Nanobody design against a bacterial DNA repair methyltransferase

The target is a bacterial methylated-DNA--[protein]-cysteine S-methyltransferase, a protein that repairs alkylated DNA by moving the alkyl group onto one of its own cysteines. The site combines an exposed strand, the face of an adjoining helix and nearby loops. Every effect on binding described here, like every structure, comes from computation rather than experiment.

Target sequence: MAITQKDGIGYEGPVLFAFDGAELCFLGLTDQQADLQKHFPQSALAPATNVQLKAAKNWLLTGEDAPAMTLYGTAFQQKVWKELLKIPCGKTVTYQYVAEKIGKPKAVRAVGSAVGKNPLSVFVPCHRVVHTSGGKVNYGWGAEIKLQLLTFESLL

Starting nanobody (VHH, 118 residues): QVKLEESGGGLVQAGGSLRLSCAASGSITDDDYVGWFRQAPGKEREFVADILWSGLIKYYADSVKGRFTIYRDNYKNTVYLQMNSLKPEDTAVYYCNAKNMFTGVQYWGQGTQVTVSS

The two are predicted to dock like this:
Amino acid sequence: MAITQKDGIGYEGPVLFAFDGAELCFLGLTDQQADLQKHFPQSALAPATNVQLKAAKNWLLTGEDAPAMTLYGTAFQQKVWKELLKIPCGKTVTYQYVAEKIGKPKAVRAVGSAVGKNPLSVFVPCHRVVHTSGGKVNYGWGAEIKLQLLTFESLL
Amino acid sequence: QVKLEESGGGLVQAGGSLRLSCAASGSITDDDYVGWFRQAPGKEREFVADILWSGLIKYYADSVKGRFTIYRDNYKNTVYLQMNSLKPEDTAVYYCNAKNMFTGVQYWGQGTQVTVSS
Repeated sequence: MAITQKDGIGYEGPVLFAFDGAELCFLGLTDQQADLQKHFPQSALAPATNVQLKAAKNWLLTGEDAPAMTLYGTAFQQKVWKELLKIPCGKTVTYQYVAEKIGKPKAVRAVGSAVGKNPLSVFVPCHRVVHTSGGKVNYGWGAEIKLQLLTFESLL
Repeated sequence: QVKLEESGGGLVQAGGSLRLSCAASGSITDDDYVGWFRQAPGKEREFVADILWSGLIKYYADSVKGRFTIYRDNYKNTVYLQMNSLKPEDTAVYYCNAKNMFTGVQYWGQGTQVTVSS
């Protein structure tokens, strides 16, 4: 497990990285180990090396040299997360759009659940998924952080 | 345009290991996922693992976490699935799949049988 600070994505609060071997498996906008444990309650995750931490921090600052990553999840979650990876910086899509793109147009609530269980915040850009009316803002790390990320991306 | 050829299946005792290979011929790009699905008798085909061809990201089903490892050979157009701690529940035909993340165009191999005896 690793704890770090983050800037360069429009968010300057704490960031927590976790690695499974050489591959990043968790990125949370938090300093709370409990949030990592929610995603990996039965895993013996090894502490990140200084090299891994520096690489992950550099990627968040610059967008370059992303560490290799691993995602674990249900087939449905992985379909959702793969669709999210296609959303470019500076763009948003709706939960309904994601449901339609994965061939499950009636599964909007299940898509929302899968979006919220994304273990790799920022890299898998769940913050780019929004409601159609634009009134309510949901994000696992809070609406304020999501708005910070989206505002920063809109200026790029 | 892409052909996928699986190998490495067979019969193994519970707790044992096998390594599946999927050799790809044709045009595989960095935007293609290449990996494995499996189908047991009377069940739907289910996702096992895949890797983005660039090597950047891997995906695993929860059922194989910690037991299976997917990886790519940098010099061959080949993806491997190392299967450790095999269980009778892993018995299935394993199919290689390649799918472009943007177009959705996909290709399937013919499958290789894996049988895990108790």

Residues are numbered sequentially along each chain, not by an antibody scheme. In the starting model, binder Leu56, Lys58, Tyr60 and Asp62, running from CDR2 into the framework, form backbone hydrogen bonds along the target strand from Met69 to Gly73. On the helix, target Lys82 meets binder Tyr33, Asp50 and Tyr59, while target Lys86 meets CDR3. All edits are to the binder, and each design is compared with its parent, the best design up to that point.

Changing Tyr33 to Gln in CDR1 gives a large predicted loss. The tyrosine lies against target Lys82, whereas the glutamine design cannot be placed on the target with confidence. Lysine has a long hydrocarbon stem beneath its charge, and a flat ring probably covers that stem better than a flexible, polar amide can.

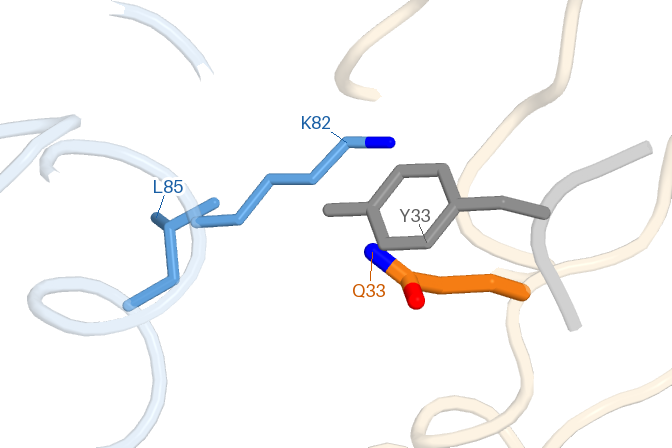
Tyr33 to Gln beside target Lys82 and Leu85, with the old side chain gray, the new one orange and the target's residues blue. Here and below, any dashes link polar atoms that lie close in one sampled model; the text follows the consensus of the predictions, so the two can differ.

A design combining Leu56 to Ile, Lys58 to Tyr and Met101 to Ser is expected to be a much weaker binder. In the parent, Leu56 touches target Ala66 and Phe123, Lys58 forms a salt bridge with target Glu23, and the Met101 backbone hydrogen-bonds to target Lys86. No reliable complex emerges after the edits. Tyrosine cannot supply the charge for that salt bridge, although any of the three changes could contribute.

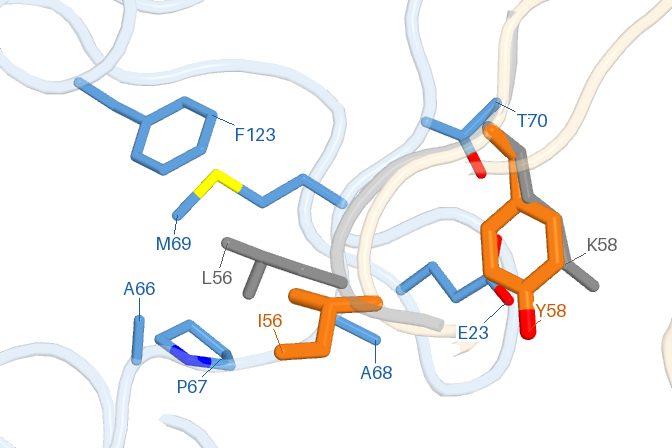
Leu56 to Ile and Lys58 to Tyr, overlaid on the parent's pose near target Glu23, Ala66, Met69 and Phe123.

In CDR3, Asn100 to Arg with Met101 to Leu brings a large predicted loss. Binder Asn100 has no lasting contact with the target, and Met101 reaches target Lys86 through its backbone. The edited design's placement is uncertain, so contacts cannot explain the result. One possibility is that arginine adds unwelcome positive charge near the target's helix lysines.

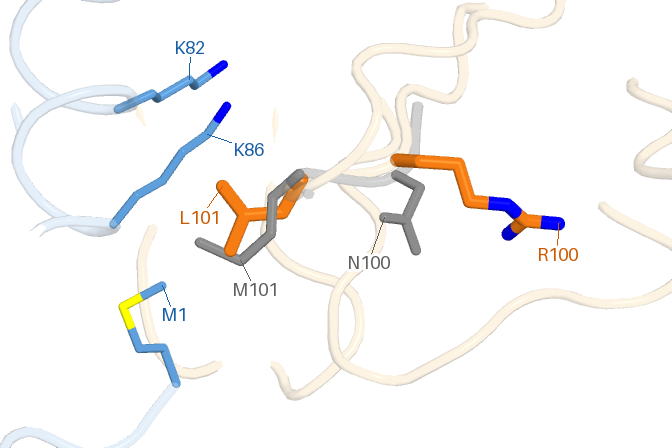
Asn100 to Arg and Met101 to Leu, with target Met1, Lys82 and Lys86.

Tyr33 to Phe together with Gln106 to Asp leaves predicted binding about the same. Phenylalanine rests on target Lys82 as tyrosine does, which suggests that the ring matters and the hydroxyl is dispensable. Binder position 106 makes no steady contact in either form. Binder Tyr59 picks up a contact with target Trp81, but the starting design remains the parent.

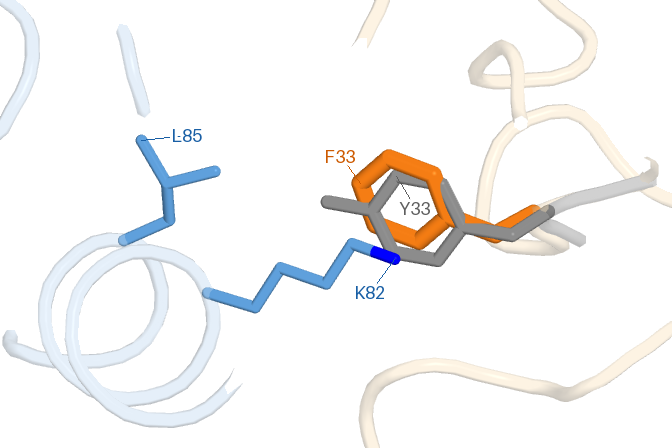
Tyr33 to Phe next to target Lys82 and Leu85.

With Tyr33 to Phe, Ile57 to Leu and Met101 to Leu, the nanobody is expected to be a stronger binder. Its Phe33 stays on target Lys82, and Leu57 occupies the same hydrophobic patch as isoleucine, formed by target Met69, Leu71 and Phe123. Binder Leu101 keeps the backbone hydrogen bond to target Lys86 and adds packing against both helix lysines, while binder Tyr59 again reaches target Trp81. Better coverage of the lysine stems is a plausible cause, though no edit is isolated. All three are carried forward in the new parent.

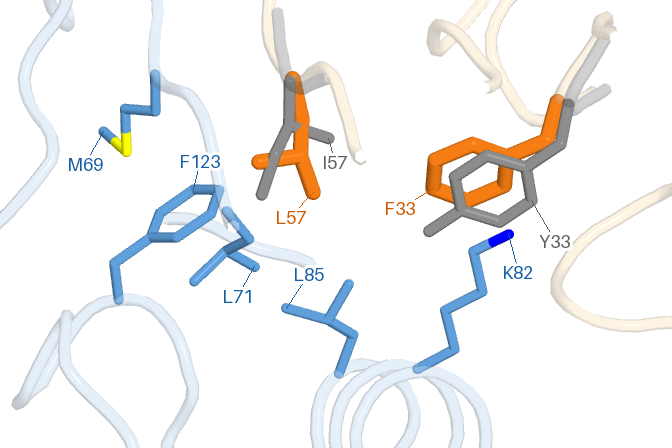
Ile57 to Leu and Tyr33 to Phe among target Met69, Leu71, Lys82, Leu85 and Phe123.

The single edit Lys58 to Phe produces a large predicted loss. The backbone still hydrogen-bonds to target Met69 and Leu71, and the ring lies against target Glu23 and Thr70, but the salt bridge to Glu23 is gone. Binder Tyr59 also loses touch with target Trp81. Nonpolar packing seems a poor substitute for a complementary charge beside this carboxylate.

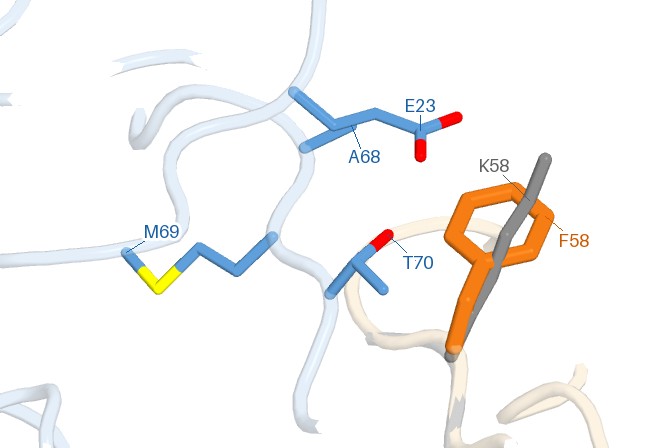
Lys58 to Phe beside target Glu23, Ala68, Met69 and Thr70.

Pairing Asp50 to Val with Leu56 to Lys is expected to make a much weaker binder. The parent's Asp50 forms a salt bridge with target Lys82, and its Leu56 sits against target Met1, Ala66 and Phe123. The new design has no dependable binding orientation. It removes a charge pair and puts a charge on a nonpolar surface, and either could be costly.

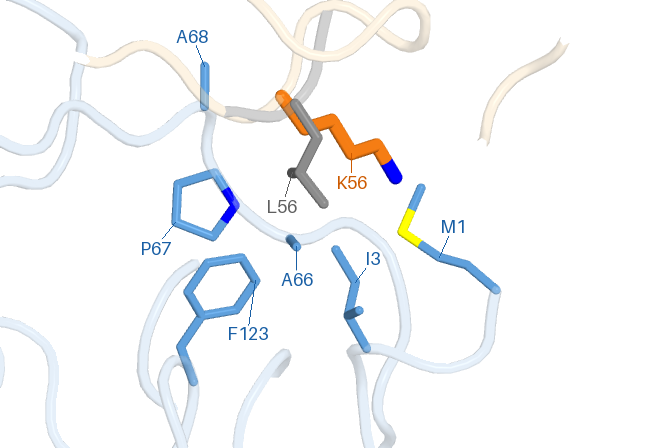
Leu56 to Lys, overlaid on the parent's pose near target Met1, Ile3, Ala66 and Phe123.

Changing Lys99 to Leu in CDR3 gives a predicted gain. The lysine has no persistent target contact, and the leucine only grazes target Lys82, so new packing explains little. The benefit may come from removing a positive charge near that target lysine, or from steadying the binder's loop. This design becomes the parent.

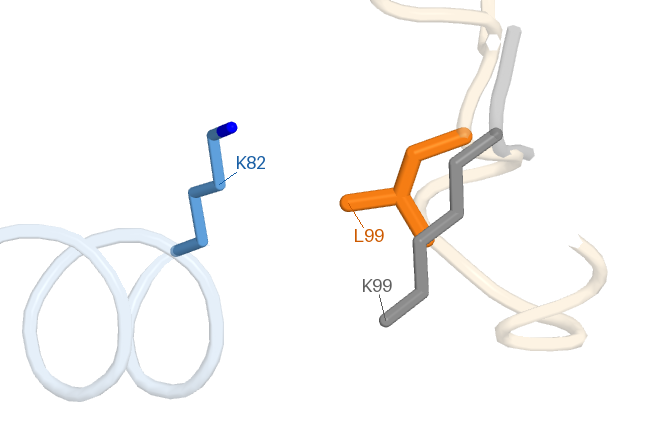
Lys99 to Leu near target Lys82.

Leu56 to Val with Tyr59 to Gln results in a large predicted loss. Valine keeps the backbone bond to target Met69 and the contact with Phe123 but no longer reaches Ala66. Glutamine still meets target Leu71 and Gln78 but gives up Trp81 and Lys82, which the tyrosine also covers. Both edits shrink the contact surface. The missing ring between strand and helix may matter more, but the two effects are not separated.

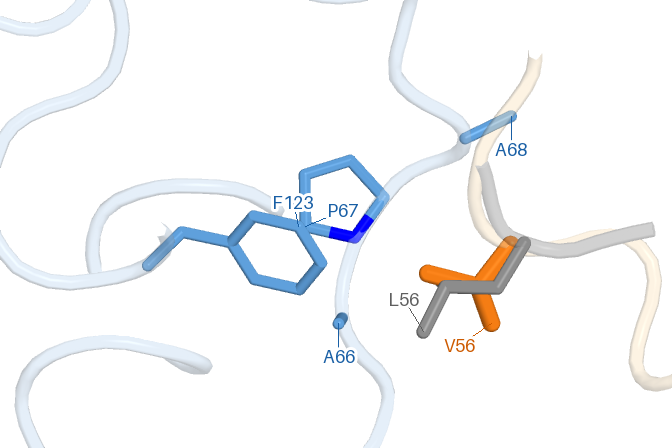
Leu56 to Val with target Ala66, Pro67, Ala68 and Phe123.

After the edit Phe102 to Arg, the design is expected to be a weaker binder. Phenylalanine leans on target Lys86, while arginine finds no stable partner. The likely explanation is that a ring can lie along the lysine stem, whereas another cation is repelled by its tip.

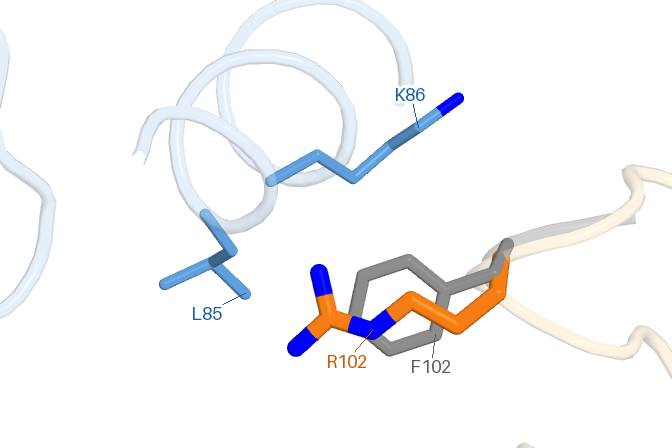
Phe102 to Arg beside target Leu85 and Lys86.

Leu57 to Gln, on its own, causes a large predicted loss. Leucine contacts target Met69, Leu71 and Phe123, and glutamine retains only Phe123. The effect spreads, as binder Leu56 comes away from target Ala66 and Phe123, and binder Tyr59 from target Trp81. A backbone hydrogen bond from binder Leu101 to target Lys86, absent in this parent, returns without making up the difference. The patch appears to need a hydrophobic side chain, which may also hold its neighbours in place.

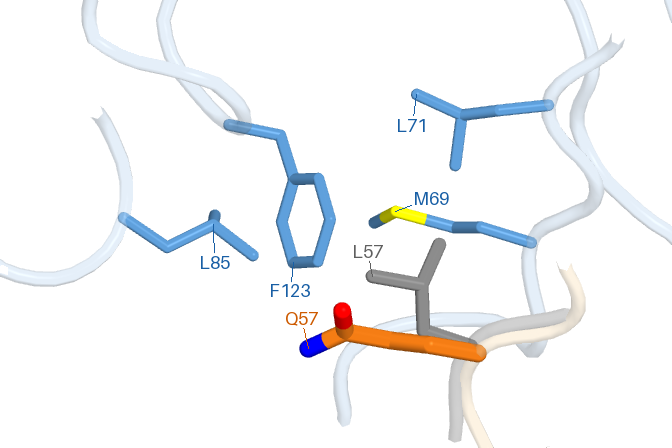
Leu57 to Gln among target Met69, Leu71, Leu85 and Phe123.

A design carrying Asp50 to Phe and Tyr59 to Arg is expected to be a much weaker binder. Both original residues engage target Lys82, the aspartate by charge and the tyrosine by packing that extends to target Leu71, Gln78 and Trp81. The edited complex is too uncertain to interpret. Removing an acid while adding a base probably makes the binder's surface inhospitable to that lysine.

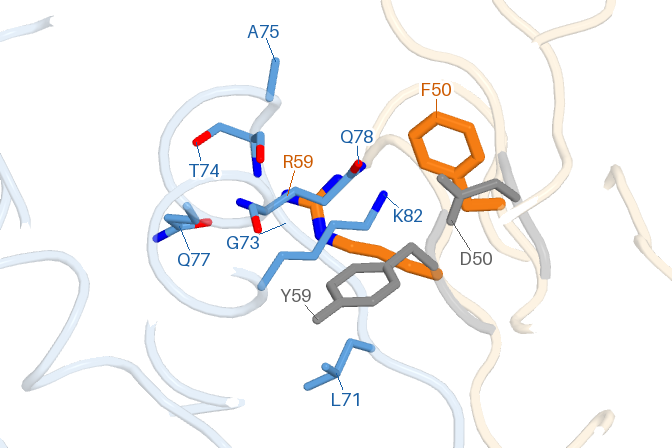
Asp50 to Phe and Tyr59 to Arg, overlaid on the parent's pose near target Leu71, Gly73, Gln78 and Lys82.

Gly55 to Pro, Lys58 to Gly and Phe102 to Val together give a large predicted loss. In the parent, Gly55 brushes target Ala68, Lys58 pairs with target Glu23 and the strand backbone, and Phe102 covers target Lys86. No convincing arrangement is found for the new design. Proline could distort the CDR2 turn, glycine removes the charge and may loosen the strand, and valine offers less surface than a ring. Their separate shares are unknown.

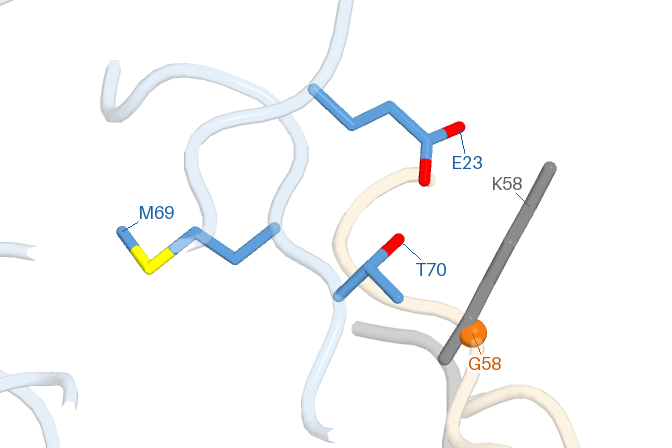
Lys58 to Gly, overlaid on the parent's pose with target Glu23, Met69 and Thr70.

With Phe33 to Ile, Lys58 to Arg and Leu101 to Ile, the nanobody is expected to be a much weaker binder. The parent uses these positions to cover target Lys82 and Lys86 and to pair with target Glu23, and the edited design cannot be positioned reliably. Charge and hydrophobic character are preserved, so shape probably matters too. The beta-branched isoleucines may fit poorly, and the loss cannot be assigned to arginine alone.

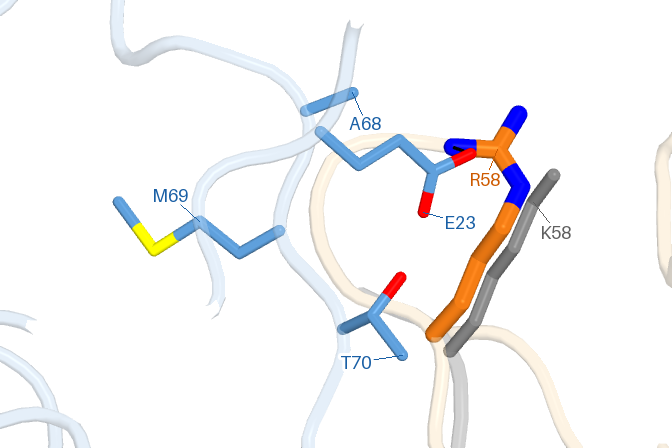
Lys58 to Arg near target Glu23, Ala68, Met69 and Thr70.

Combining Leu99 to Lys, Asn100 to Leu and Gln106 to Glu leads to a large predicted loss. The light touch of binder Leu99 on target Lys82 disappears, and none of the new residues holds a target contact. Elsewhere, binder Tyr59 leaves target Trp81 and binder Asp62 loses its packing and side-chain hydrogen bond to target Gly73, although binder Leu101 regains its backbone bond to target Lys86. Restoring the lysine undoes an earlier predicted gain, and the other edits may add indirect effects through the shape of CDR3.

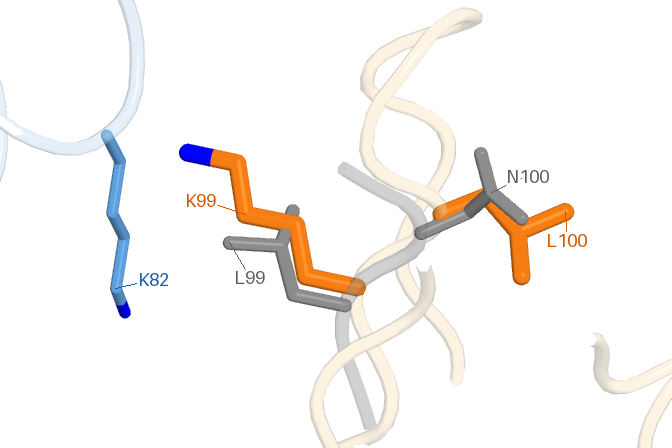
Leu99 to Lys and Asn100 to Leu, with target Lys82.

Leu56 to Tyr with Tyr59 to Phe yields a predicted gain. Binder Tyr56 keeps the backbone bond to target Met69 and the contact with Phe123, though not Ala66. Binder Phe59 covers target Leu71, Gln78, Trp81 and Lys82 just as tyrosine does, and binder Leu57 loses its contact with target Leu71. These contacts do not explain the improvement. A ring without a hydroxyl may be easier to bury at position 59, or an aromatic at 56 may suit target Phe123. Both edits pass into the new parent.

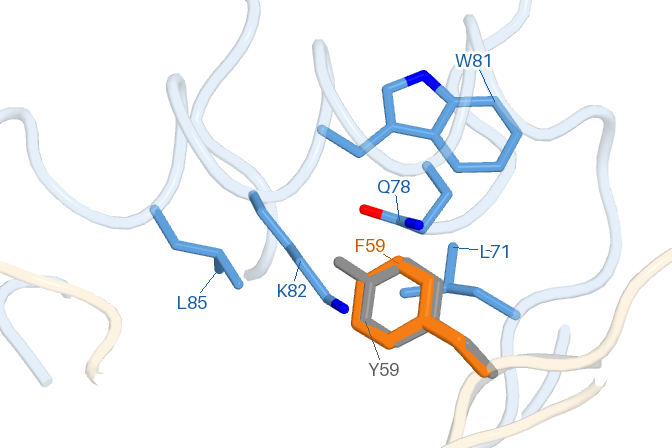
Tyr59 to Phe among target Leu71, Gln78, Trp81, Lys82 and Leu85.

The design with Lys58 to Trp and Leu101 to Glu is expected to be a much weaker binder. The parent's Lys58 pairs with target Glu23, and its Leu101 lies against target Met1, Lys82 and Lys86. The edits leave no trustworthy model of the complex. Tryptophan cannot form the salt bridge, and glutamate, although it might attract the lysine tips, sacrifices nonpolar surface along their stems.

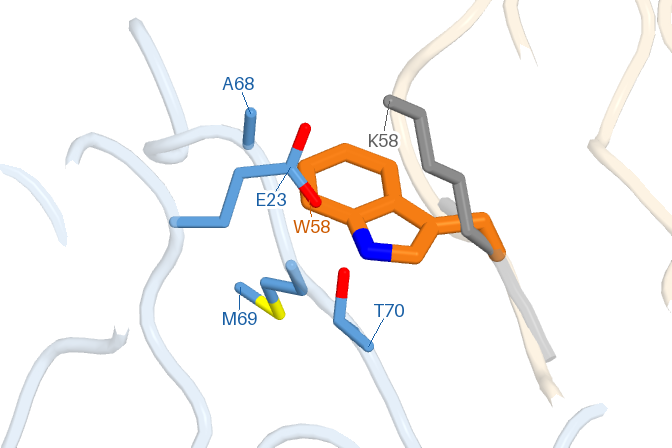
Lys58 to Trp, overlaid on the parent's pose near target Glu23, Ala68, Met69 and Thr70.

The best design overall carries Tyr33 to Phe, Leu56 to Tyr, Ile57 to Leu, Tyr59 to Phe, Lys99 to Leu and Met101 to Leu. It is expected to be a much stronger binder than the starting nanobody, and its interface is modelled with confidence.

Final sequence: QVKLEESGGGLVQAGGSLRLSCAASGSITDDDFVGWFRQAPGKEREFVADILWSGYLKFYADSVKGRFTIYRDNYKNTVYLQMNSLKPEDTAVYYCNALNLFTGVQYWGQGTQVTVSS

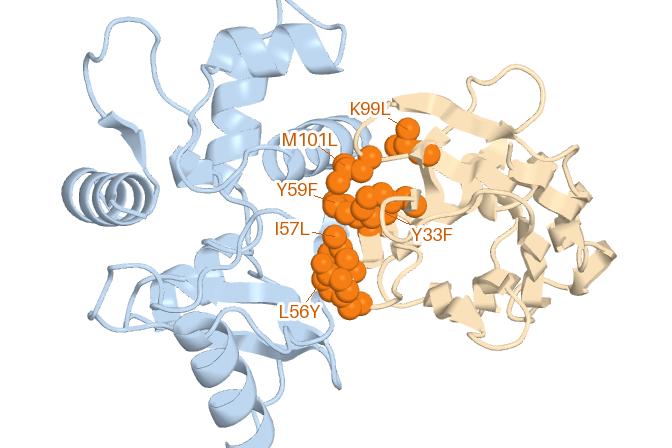
The whole final complex, with the target pale blue, the binder pale orange and the side chains that differ from the start as orange spheres.

The predictions favor a binder that pairs its backbone with the target strand from Met69 to Gly73, using positions 56, 58, 60 and 62. Along that stretch they favor lysine at 58 opposite target Glu23, a hydrophobic residue such as leucine at 57, and an aromatic ring at 59 between strand and helix, with Tyr56 and Phe59 the best pairing tried. Binder Phe47, Tyr60, Asp62 and Lys65 supply framework contacts, but their tolerance for change is untested.

Against target Lys82 and Lys86, the predictions favor nonpolar cover from rings at binder positions 33 and 102 and leucine at 101, with leucine nearby at 99. Binder Asp50 provides the countercharge, although it is only ever changed alongside another edit. The changes to avoid, by the same predictions, are added positive charge facing the helix, glutamine in place of the packing residues at 33, 57 or 59, and trading the salt bridge at 58 for aromatic bulk.